Our target was 40S ribosomal protein S27A from Pentapetalae, a group of flowering plants, and the sequence used may be just one domain of it.

Target sequence: MHKYDEALQEGMCCVVNGIFVKTSSGKTIALEVKCSDTIGNVKAMIQNKEGISPDEQVVIFNKMVPEDIDTLTYFYIKNESTLTLITKSKGDANICPDL

The site centred on a loop bearing Lys63, Met64, Val65, Glu67, Ile69 and Asp70, with Tyr74 and Phe75 in a short helix beside it. Val58 and Ile86 lay on nearby strands, and Lys88 in another helical turn. The binder was an antibody Fv, numbered sequentially along VH and along VL.

Starting design: VH: QVQLQQPGTELVKPGASVKLSCKASGYTFTYYSMHWVKQRPGQGLEWIGHIYALIGLTNYNEKFKRMATLTVDKSSSTAYMQLSSLTSEDSAVYYCARPLGGTTGELDYWGQGTSVTVSS VL: EIQMTQTTSSLSASLGDRVTISCRASQDVYNRVNWYQQKPDGTVKLLIYYASNLHSGVPSRFSGSGSGTDYSLTISNLEQEDIATYFCQQYGPTSSTFGGGTKLEIK

In silico complex, binder last:
């Protein structure tokens, strides 16, 4: 295994095609991302492409469920990684009344 | 009202298994993970693992991976933890807890805990 | 695994004092640190989440701070009901770790 992938990450943000998102329906979408993007940024991009509200989105990677403020690099999400998207039910999701 | 109901006590023999329950109410069960936490008498808190109720996704503390199994029953909004091959070191209070933010780790609601006693 | 170290296992202070409880992570945890109070009866309450956010219903004399590997909980103007054990916790993607706890007693 060559070490050129390490050098590439150390020197610059290398986003070309970015990442893939696979939905529960089996659809796969491509997103252009930067190393500094957050999961919240990804959810906004998904909203732009698919019309799904970020509040309804649950993003899963490698048995991890990142929070909106987490960067892609914190979760070792690299170029051409595939994330899984699932959606919450309408109604009770993210109801945080006057807490 | 979010509530997590746990039985108060369980008495088990060494080498046996026990299945602890945590019945949730007052929220949409499938939108939140459920965490399990161990506390031996006079000791600190130990995270055992979590299960995301929507899809059954689990992660475990490596220390507990060989003895603990987390499951859910969505129809009854109940989380379960099975502990197997129990020893006296497993005598403890076991809490279930729900995070504030769905699948996050800040544990806002706690059950009262089940006291498990392993003795002959 | 990420270790959370509370070097002070017990602490005595007087009513009205200001107390700071420290917690050190073995690596950067990106402010994913929570603080809990456990009363002598075993009741556990979330105090602080994401290093510095005060949880709803928690008195404002509690505050959290820190970043990177170093985090702290500060209790100002200690009251009798603050007799408890305080735990820090980090929550990562697939695991979570509690600190060993700091037992607070009022002299």
């Amino acid at each position: 295994m060559h070490k050129y992938d390490e050098a590439l990450q150390e020197g610059m943000c290398c986003v070309v095609n970015g990442i893939f998102v696979k939905t529960s329906s089996g659809k796969t979408i491509a997103l252009e991302v930067k190393c500094s993007d957050t999961i919240g940024n990804v959810k906004a991009m998904i909203q732009n492409k698919e019309g799904i509200s970020p509040d309804e989105q649950v993003v899963i990677f490698n048995k991890m469920v990142p929070e909106d403020i987490d960067t892609l690099t914190y979760f070792y999400i690299k170029n051409e990684s595939t994330l899984t998207l699932i959606t919450k039910s309408k109604g009770d999701a993210n109801i945080c009344p006057d807490l | 009202q979010v509530q997590l109901q746990q039985p108060g006590t369980e008495l088990v023999k060494p080498g046996a298994s026990v299945k602890l329950s945590c019945k949730a109410s007052g929220y949409t069960f499938t939108y939140y993970s459920m965490h399990w936490v161990k506390q031996r008498p006079g000791q600190g808190l130990e995270w055992i693992g979590h299960i995301y109720a929507l899809i059954g996704l689990t992660n475990y503390n490596e220390k507990f991976k060989r003895m603990a199994t987390l499951t859910v029953d969505k129809s009854s909004s109940t989380a379960y933890m099975q502990l197997s091959s129990l020893t006296s070191e497993d005598s403890a209070v076991y809490y279930c807890a729900r995070p504030l933010g769905g699948t996050t780790g800040e544990l806002d609601y706690w059950g009262q805990g089940t006291s498990v006693t392993v003795s002959s | 695994e990420i270790q959370m170290t509370q070097t002070t296992s017990s602490l005595s202070a007087s009513l009205g004092d200001r107390v700071t409880i420290s917690c050190r992570a073995s690596q950067d945890v990106y402010n994913r640190v929570n603080w809990y109070q456990q009363k002598p009866d075993g009741t556990v309450k979330l105090l602080i989440y994401y290093a510095s956010n005060l949880h709803s219903g928690v008195p404002s004399r509690f505050s959290g701070s820190g970043s990177g590997t170093d985090y702290s909980l500060t209790i100002s103007n200690l009251e009798q009901e603050d007799i408890a054990t305080y735990f820090c916790q980090q929550y990562g993607p697939t695991s979570s770790t509690f600190g060993g706890g700091t037992k607070l007693e009022i002299k």

All structures and outcomes here were computed, and no experiment backs them. A script chose the edits and applied them to the best design so far, which we will call the parent. Residues marked VH or VL belong to the binder, and the rest to the target.

## VH Y31F and VL Y30P

The first variant combined VH Y31F in CDR-H1 with VL Y30P in CDR-L1, and predicted binding was about the same. VH Phe31 lay against Lys88 as the tyrosine had, suggesting that the hydroxyl mattered little. VL Pro30 only grazed Tyr74, where the old ring had packed. The starting design remained the parent.

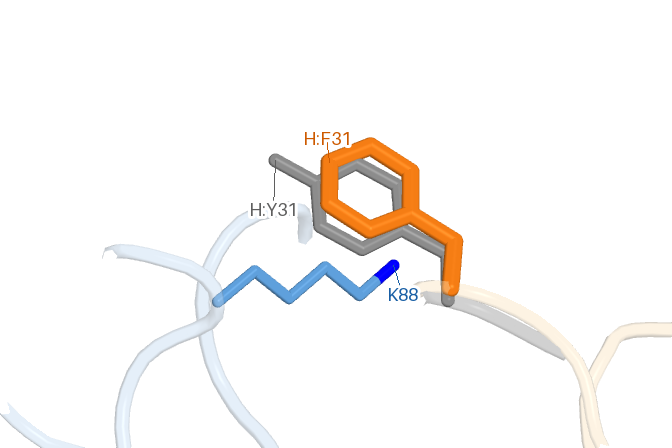
VH Y31F near Lys88, with the old binder laid onto the new pose, the old side chain in gray, the new one in orange and target residues in blue. The close-ups each come from a single predicted structure, whose polar contacts are dashed; the text follows the consensus of the predictions, so the two can differ.

## VL N31Y

With VL N31Y, in CDR-L1, predicted affinity hardly moved. Neither asparagine nor tyrosine held a steady contact, but the pose shifted. VH Tyr52 traded Val58 for Val65, VH Thr103 gained hydrogen bonds to Val65 and Glu67, and VH Glu106 left the like-charged Glu67. Meanwhile, VL Tyr30 lost Tyr74. Gains and losses may have cancelled, and the edit was set aside.

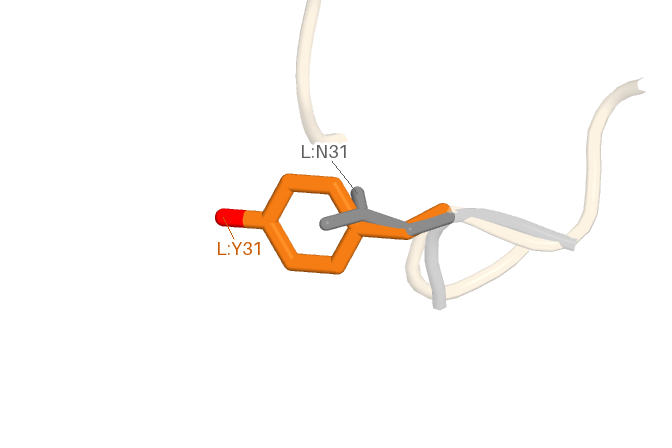
VL N31Y, with the old binder laid onto the new pose and no target residue close enough to draw.

## VH L57Q and VL T94Y

Pairing VH L57Q in CDR-H2 with VL T94Y in CDR-L3 made the modelled interface deteriorate sharply. VH Leu57 had rested on Lys63 and VL Thr94 on Met64, but the variant could not be placed reliably. Either the polar glutamine or the bulky tyrosine might have been responsible, and both were dropped.

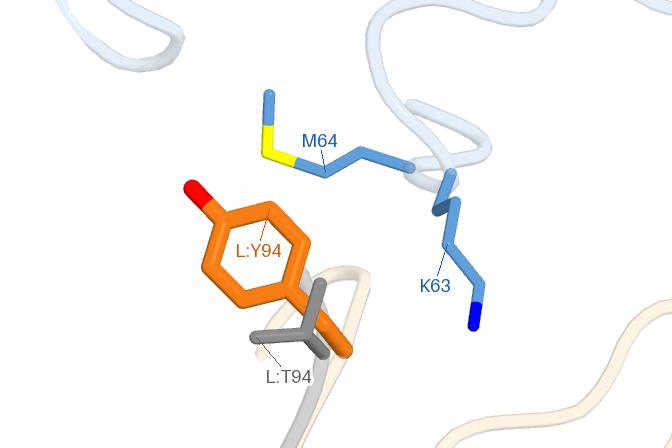
VL T94Y near Lys63 and Met64, with the variant laid onto the parent's pose.

## VH G105K

VH G105K, in CDR-H3, was expected to enhance affinity. The glycine had only brushed Glu67, whereas the lysine hydrogen-bonded to it through its own backbone. Positive charge may also have suited this acidic neighbourhood, although the lysine formed no salt bridge and VL Arg32 lost its bridge to Glu67. This variant became the parent.

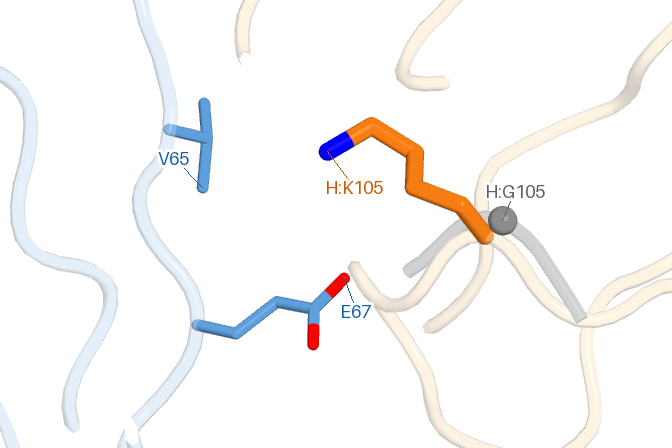
VH G105K beside Val65 and Glu67, with the old binder laid onto the new pose.

## VH Y52H

After VH Y52H, in CDR-H2, predicted binding was much weaker. In this parent, VH Tyr52 packed against Val65, and with histidine no dependable pose emerged. The smaller, more polar ring probably covered that hydrophobic side chain poorly. The tyrosine stayed.

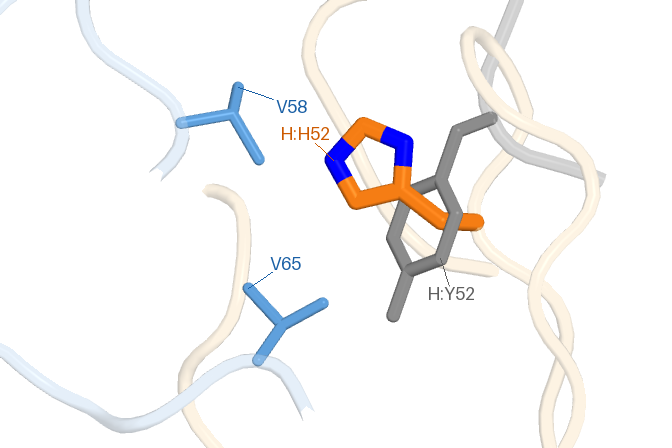
VH Y52H with Val58 and Val65.

## VH L57K and VL Y50V

The variant carrying VH L57K and, in CDR-L2, VL Y50V was expected to be a far weaker binder. VH Leu57 had met Lys63 and VL Tyr50 had covered Ile69, but now the binder's placement was uncertain. Lysine might have repelled Lys63, or valine might have fallen short of Ile69. Neither edit was kept.

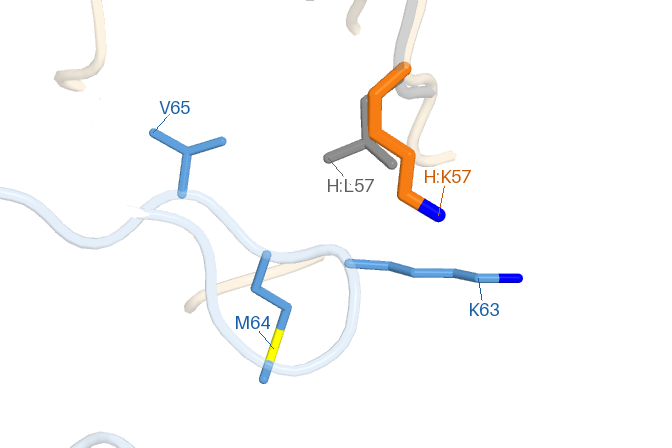
VH L57K near Lys63, Met64 and Val65, with the variant laid onto the parent's pose.

## VH L57E

With VH L57E alone, predicted affinity fell steeply. Glutamate still lay against Lys63, but it made no salt bridge despite the opposite charge. A lysine has a long hydrocarbon stem, and leucine presumably suited that stem better than a carboxylate, which is costly to strip of water. The parent was unchanged.

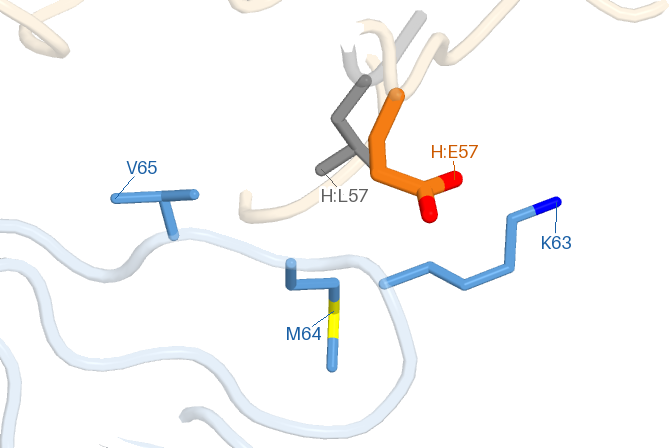
VH L57E beside Lys63, Met64 and Val65.

## VH E106Q and VL P93R

Next came VH E106Q in CDR-H3 with VL P93R in CDR-L3, and the modelled interface improved. VH Gln106 had no steady contact, but the edit removed a negative charge from beside Glu67. VL Arg93 kept the proline's packing on Met64, Tyr74 and Phe75, extended it to Tyr76, and hydrogen-bonded to Tyr76 and the backbone of Tyr74. VH Lys105 also gained a hydrogen bond to the backbone of Val65.

Both edits made chemical sense, though their shares could not be separated. They went forward together in the new parent.

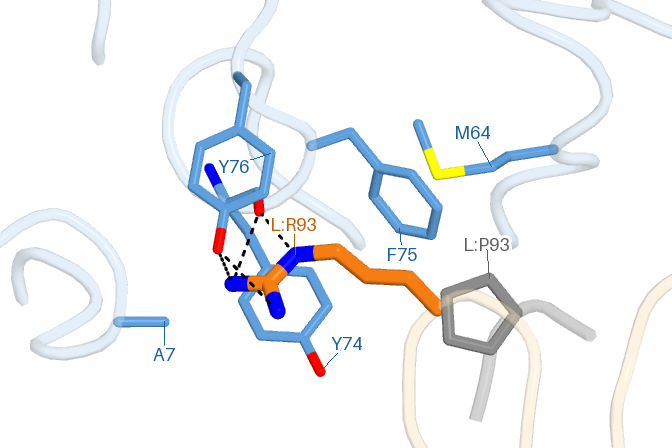
VL P93R among Ala7, Met64, Tyr74, Phe75 and Tyr76.

## VL R93K

VL R93K was expected to reduce affinity. Lysine preserved the charge, the packing and the bond to the Tyr74 backbone, but lost the hydrogen bond to Tyr76. Elsewhere, VH Ile55 came off Ile86. Charge alone seemed insufficient, perhaps because arginine's broad, flat tip offers more ways to bond. Arginine was retained.

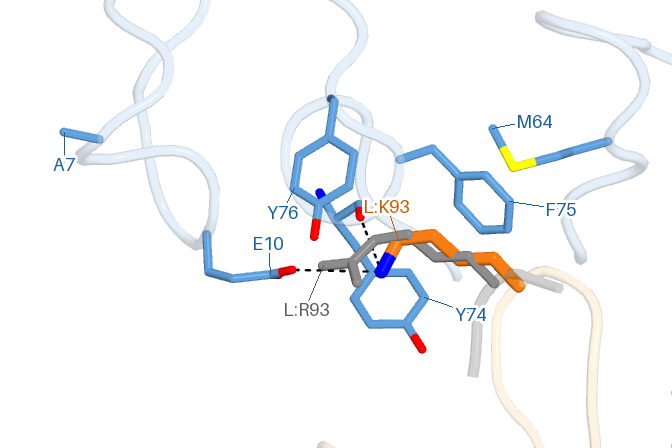
VL R93K with Ala7, Glu10, Met64, Tyr74, Phe75 and Tyr76.

## VH L54M and VL R93V

For VH L54M in CDR-H2 together with VL R93V, predicted binding was far weaker. VH Met54 settled on Lys88, which the leucine had only skimmed. VL Val93 kept Met64, Tyr74 and Phe75, but missed Tyr76 and gave up arginine's hydrogen bonds. As the pose shifted, VL Thr94 lost Met64 and VH Tyr52 picked up Val58. The shortened side chain was a plausible cause, though not an isolated one, and the pair was discarded.

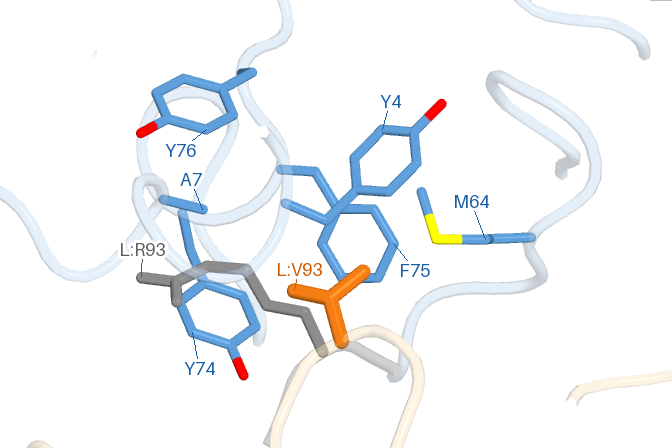
VL R93V with Tyr4, Ala7, Met64, Tyr74, Phe75 and Tyr76.

## VL Y91F

VL Y91F, in CDR-L3, left predicted affinity essentially level. The tyrosine had lightly touched Glu67 and Tyr74. In a shifted pose, phenylalanine packed on Glu67, and the backbone of VH Lys105 bonded to that same residue. These contacts brought no clear benefit, so the parent stood.

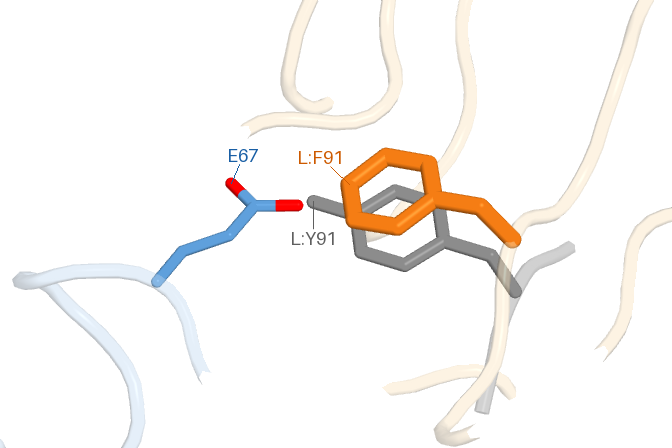
VL Y91F beside Glu67.

## VH N59P and VL R93E

The modelled interface deteriorated greatly with VH N59P in CDR-H2 and VL R93E. No trustworthy pose was found. VH Asn59 had made only slight contact with Lys63, but proline could have distorted the binder's backbone. Glutamate, for its part, reversed the charge and could not donate arginine's hydrogen bonds to Tyr74 and Tyr76. Neither edit went forward.

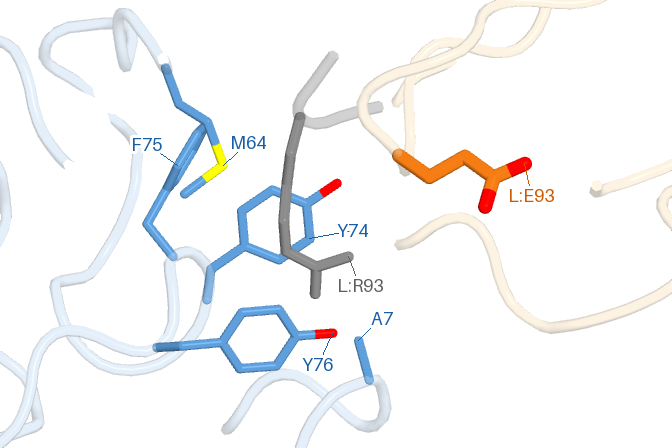
VL R93E near Ala7, Met64, Tyr74, Phe75 and Tyr76, with the variant laid onto the parent's pose.

## VL N31Y

VL N31Y was tried on the current parent, and predicted affinity rose. The asparagine still lacked a steady partner, but this time the tyrosine packed against Tyr4, in the target's N-terminal helix. The intervening edits may have positioned CDR-L1 so that the rings could meet. This variant took over as parent.

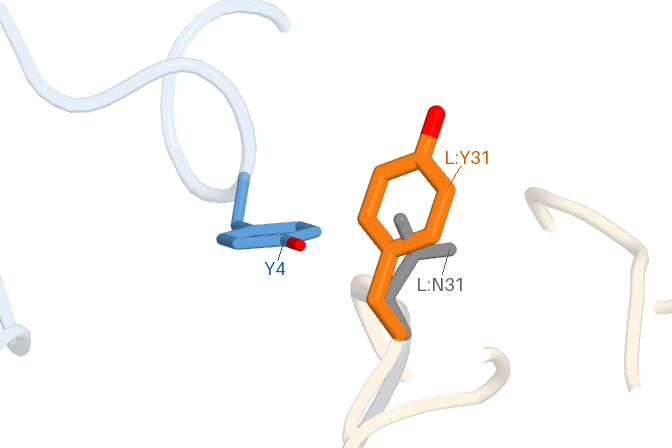
VL N31Y beside Tyr4, with the old binder laid onto the new pose.

## VH Y31F and VH L57M

Combining VH Y31F with VH L57M gave a variant expected to be a weaker binder. VH Phe31 kept Lys88, while VH Met57 kept Lys63 and added Ile60 in a shifted pose. The contacts did not explain the decline. Since VH Y31F had appeared in a neutral pair earlier, methionine was the likelier cause, though unproven. Both were left behind.

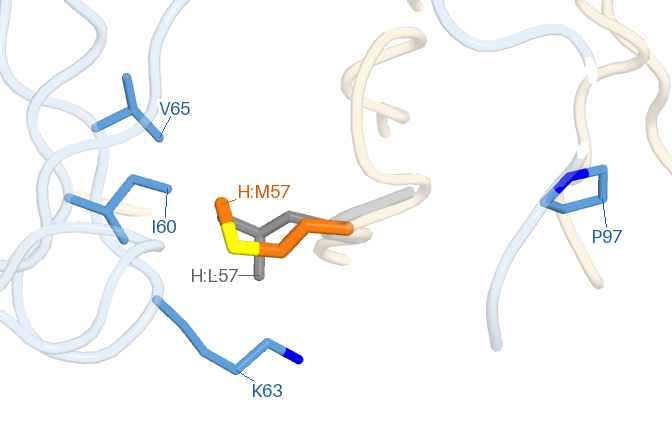
VH L57M with Ile60, Lys63, Val65 and Pro97.

## VL Y31Q and VL R93L

With VL Y31Q and VL R93L, predicted binding was weaker. The pose moved, and VL Gln31 lost the contact with Tyr4. VL Leu93 covered the same residues as arginine, but could not supply its hydrogen bond to the Tyr74 backbone. Either loss might have mattered, and the parent stayed.

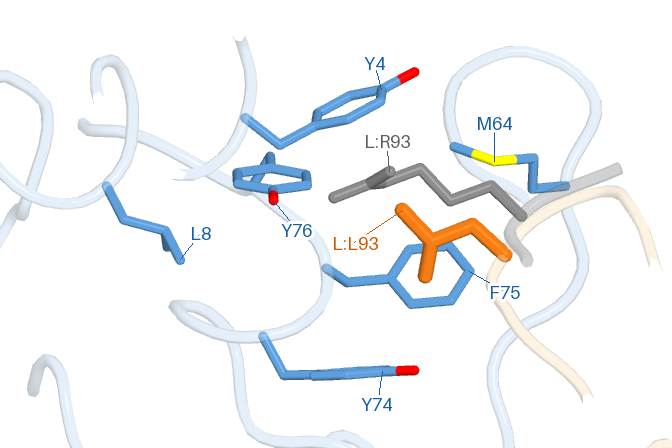
VL R93L with Tyr4, Leu8, Met64, Tyr74, Phe75 and Tyr76.

## VH A53P

VH A53P, in CDR-H2, left the modelled interface about as good as before. Neither alanine nor proline steadily touched the target, although nearby VH Ile55 gained packing on Ile95. The loop apparently tolerated proline, but the edit was not adopted.

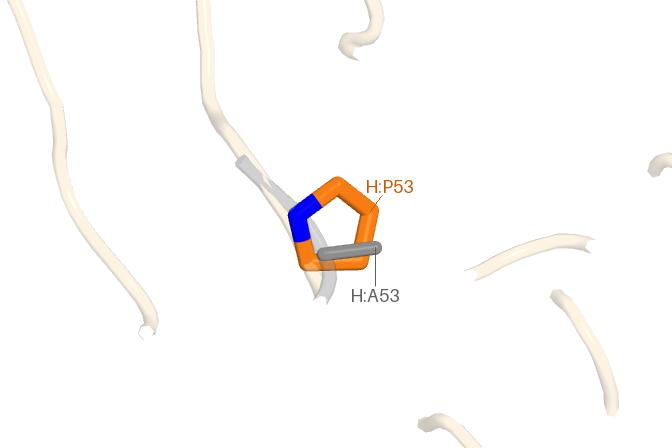
VH A53P, with no target residue close enough to draw.

## The design and its target

The best design overall carried VH G105K, VH E106Q, VL N31Y and VL P93R. Its interface was confidently modelled, and its predicted binding was far stronger than at the start.

Final design: VH: QVQLQQPGTELVKPGASVKLSCKASGYTFTYYSMHWVKQRPGQGLEWIGHIYALIGLTNYNEKFKRMATLTVDKSSSTAYMQLSSLTSEDSAVYYCARPLGGTTKQLDYWGQGTSVTVSS VL: EIQMTQTTSSLSASLGDRVTISCRASQDVYYRVNWYQQKPDGTVKLLIYYASNLHSGVPSRFSGSGSGTDYSLTISNLEQEDIATYFCQQYGRTSSTFGGGTKLEIK

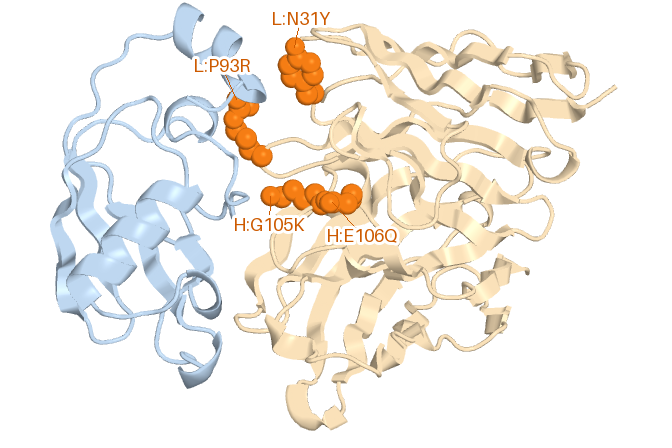
The whole final complex, with the target in pale blue, the binder in pale orange and side chains that differ from the start as orange spheres.

The predictions favored arginine at VL 93, long enough to lie across Met64, Tyr74, Phe75 and Tyr76 while bonding to the Tyr74 backbone. They favored tyrosine at VH 52 against Val65, leucine at VH 57 against Lys63, and tyrosine at VL 31 once it could reach Tyr4. Further packing in the final model came from VH Ile55 on Ile60 and Ile86, and VL Tyr50 on Tyr4 and Ile69.

Around the target's acidic residues, the preferred design was positive or neutral. It had lysine at VH 105, glutamine at VH 106, and VL Arg32 forming salt bridges with Asp5 and Asp70.

The clearest things to avoid were histidine at VH 52, glutamate at VH 57 and lysine at VL 93, each of which lowered predicted affinity on its own. The other replacements for VH Leu57 and VL Arg93 also fared poorly, though only in paired edits. For this target, the predictions favored hydrophobic packing joined to well-placed hydrogen bonds, and an opposite charge was no substitute for that fit.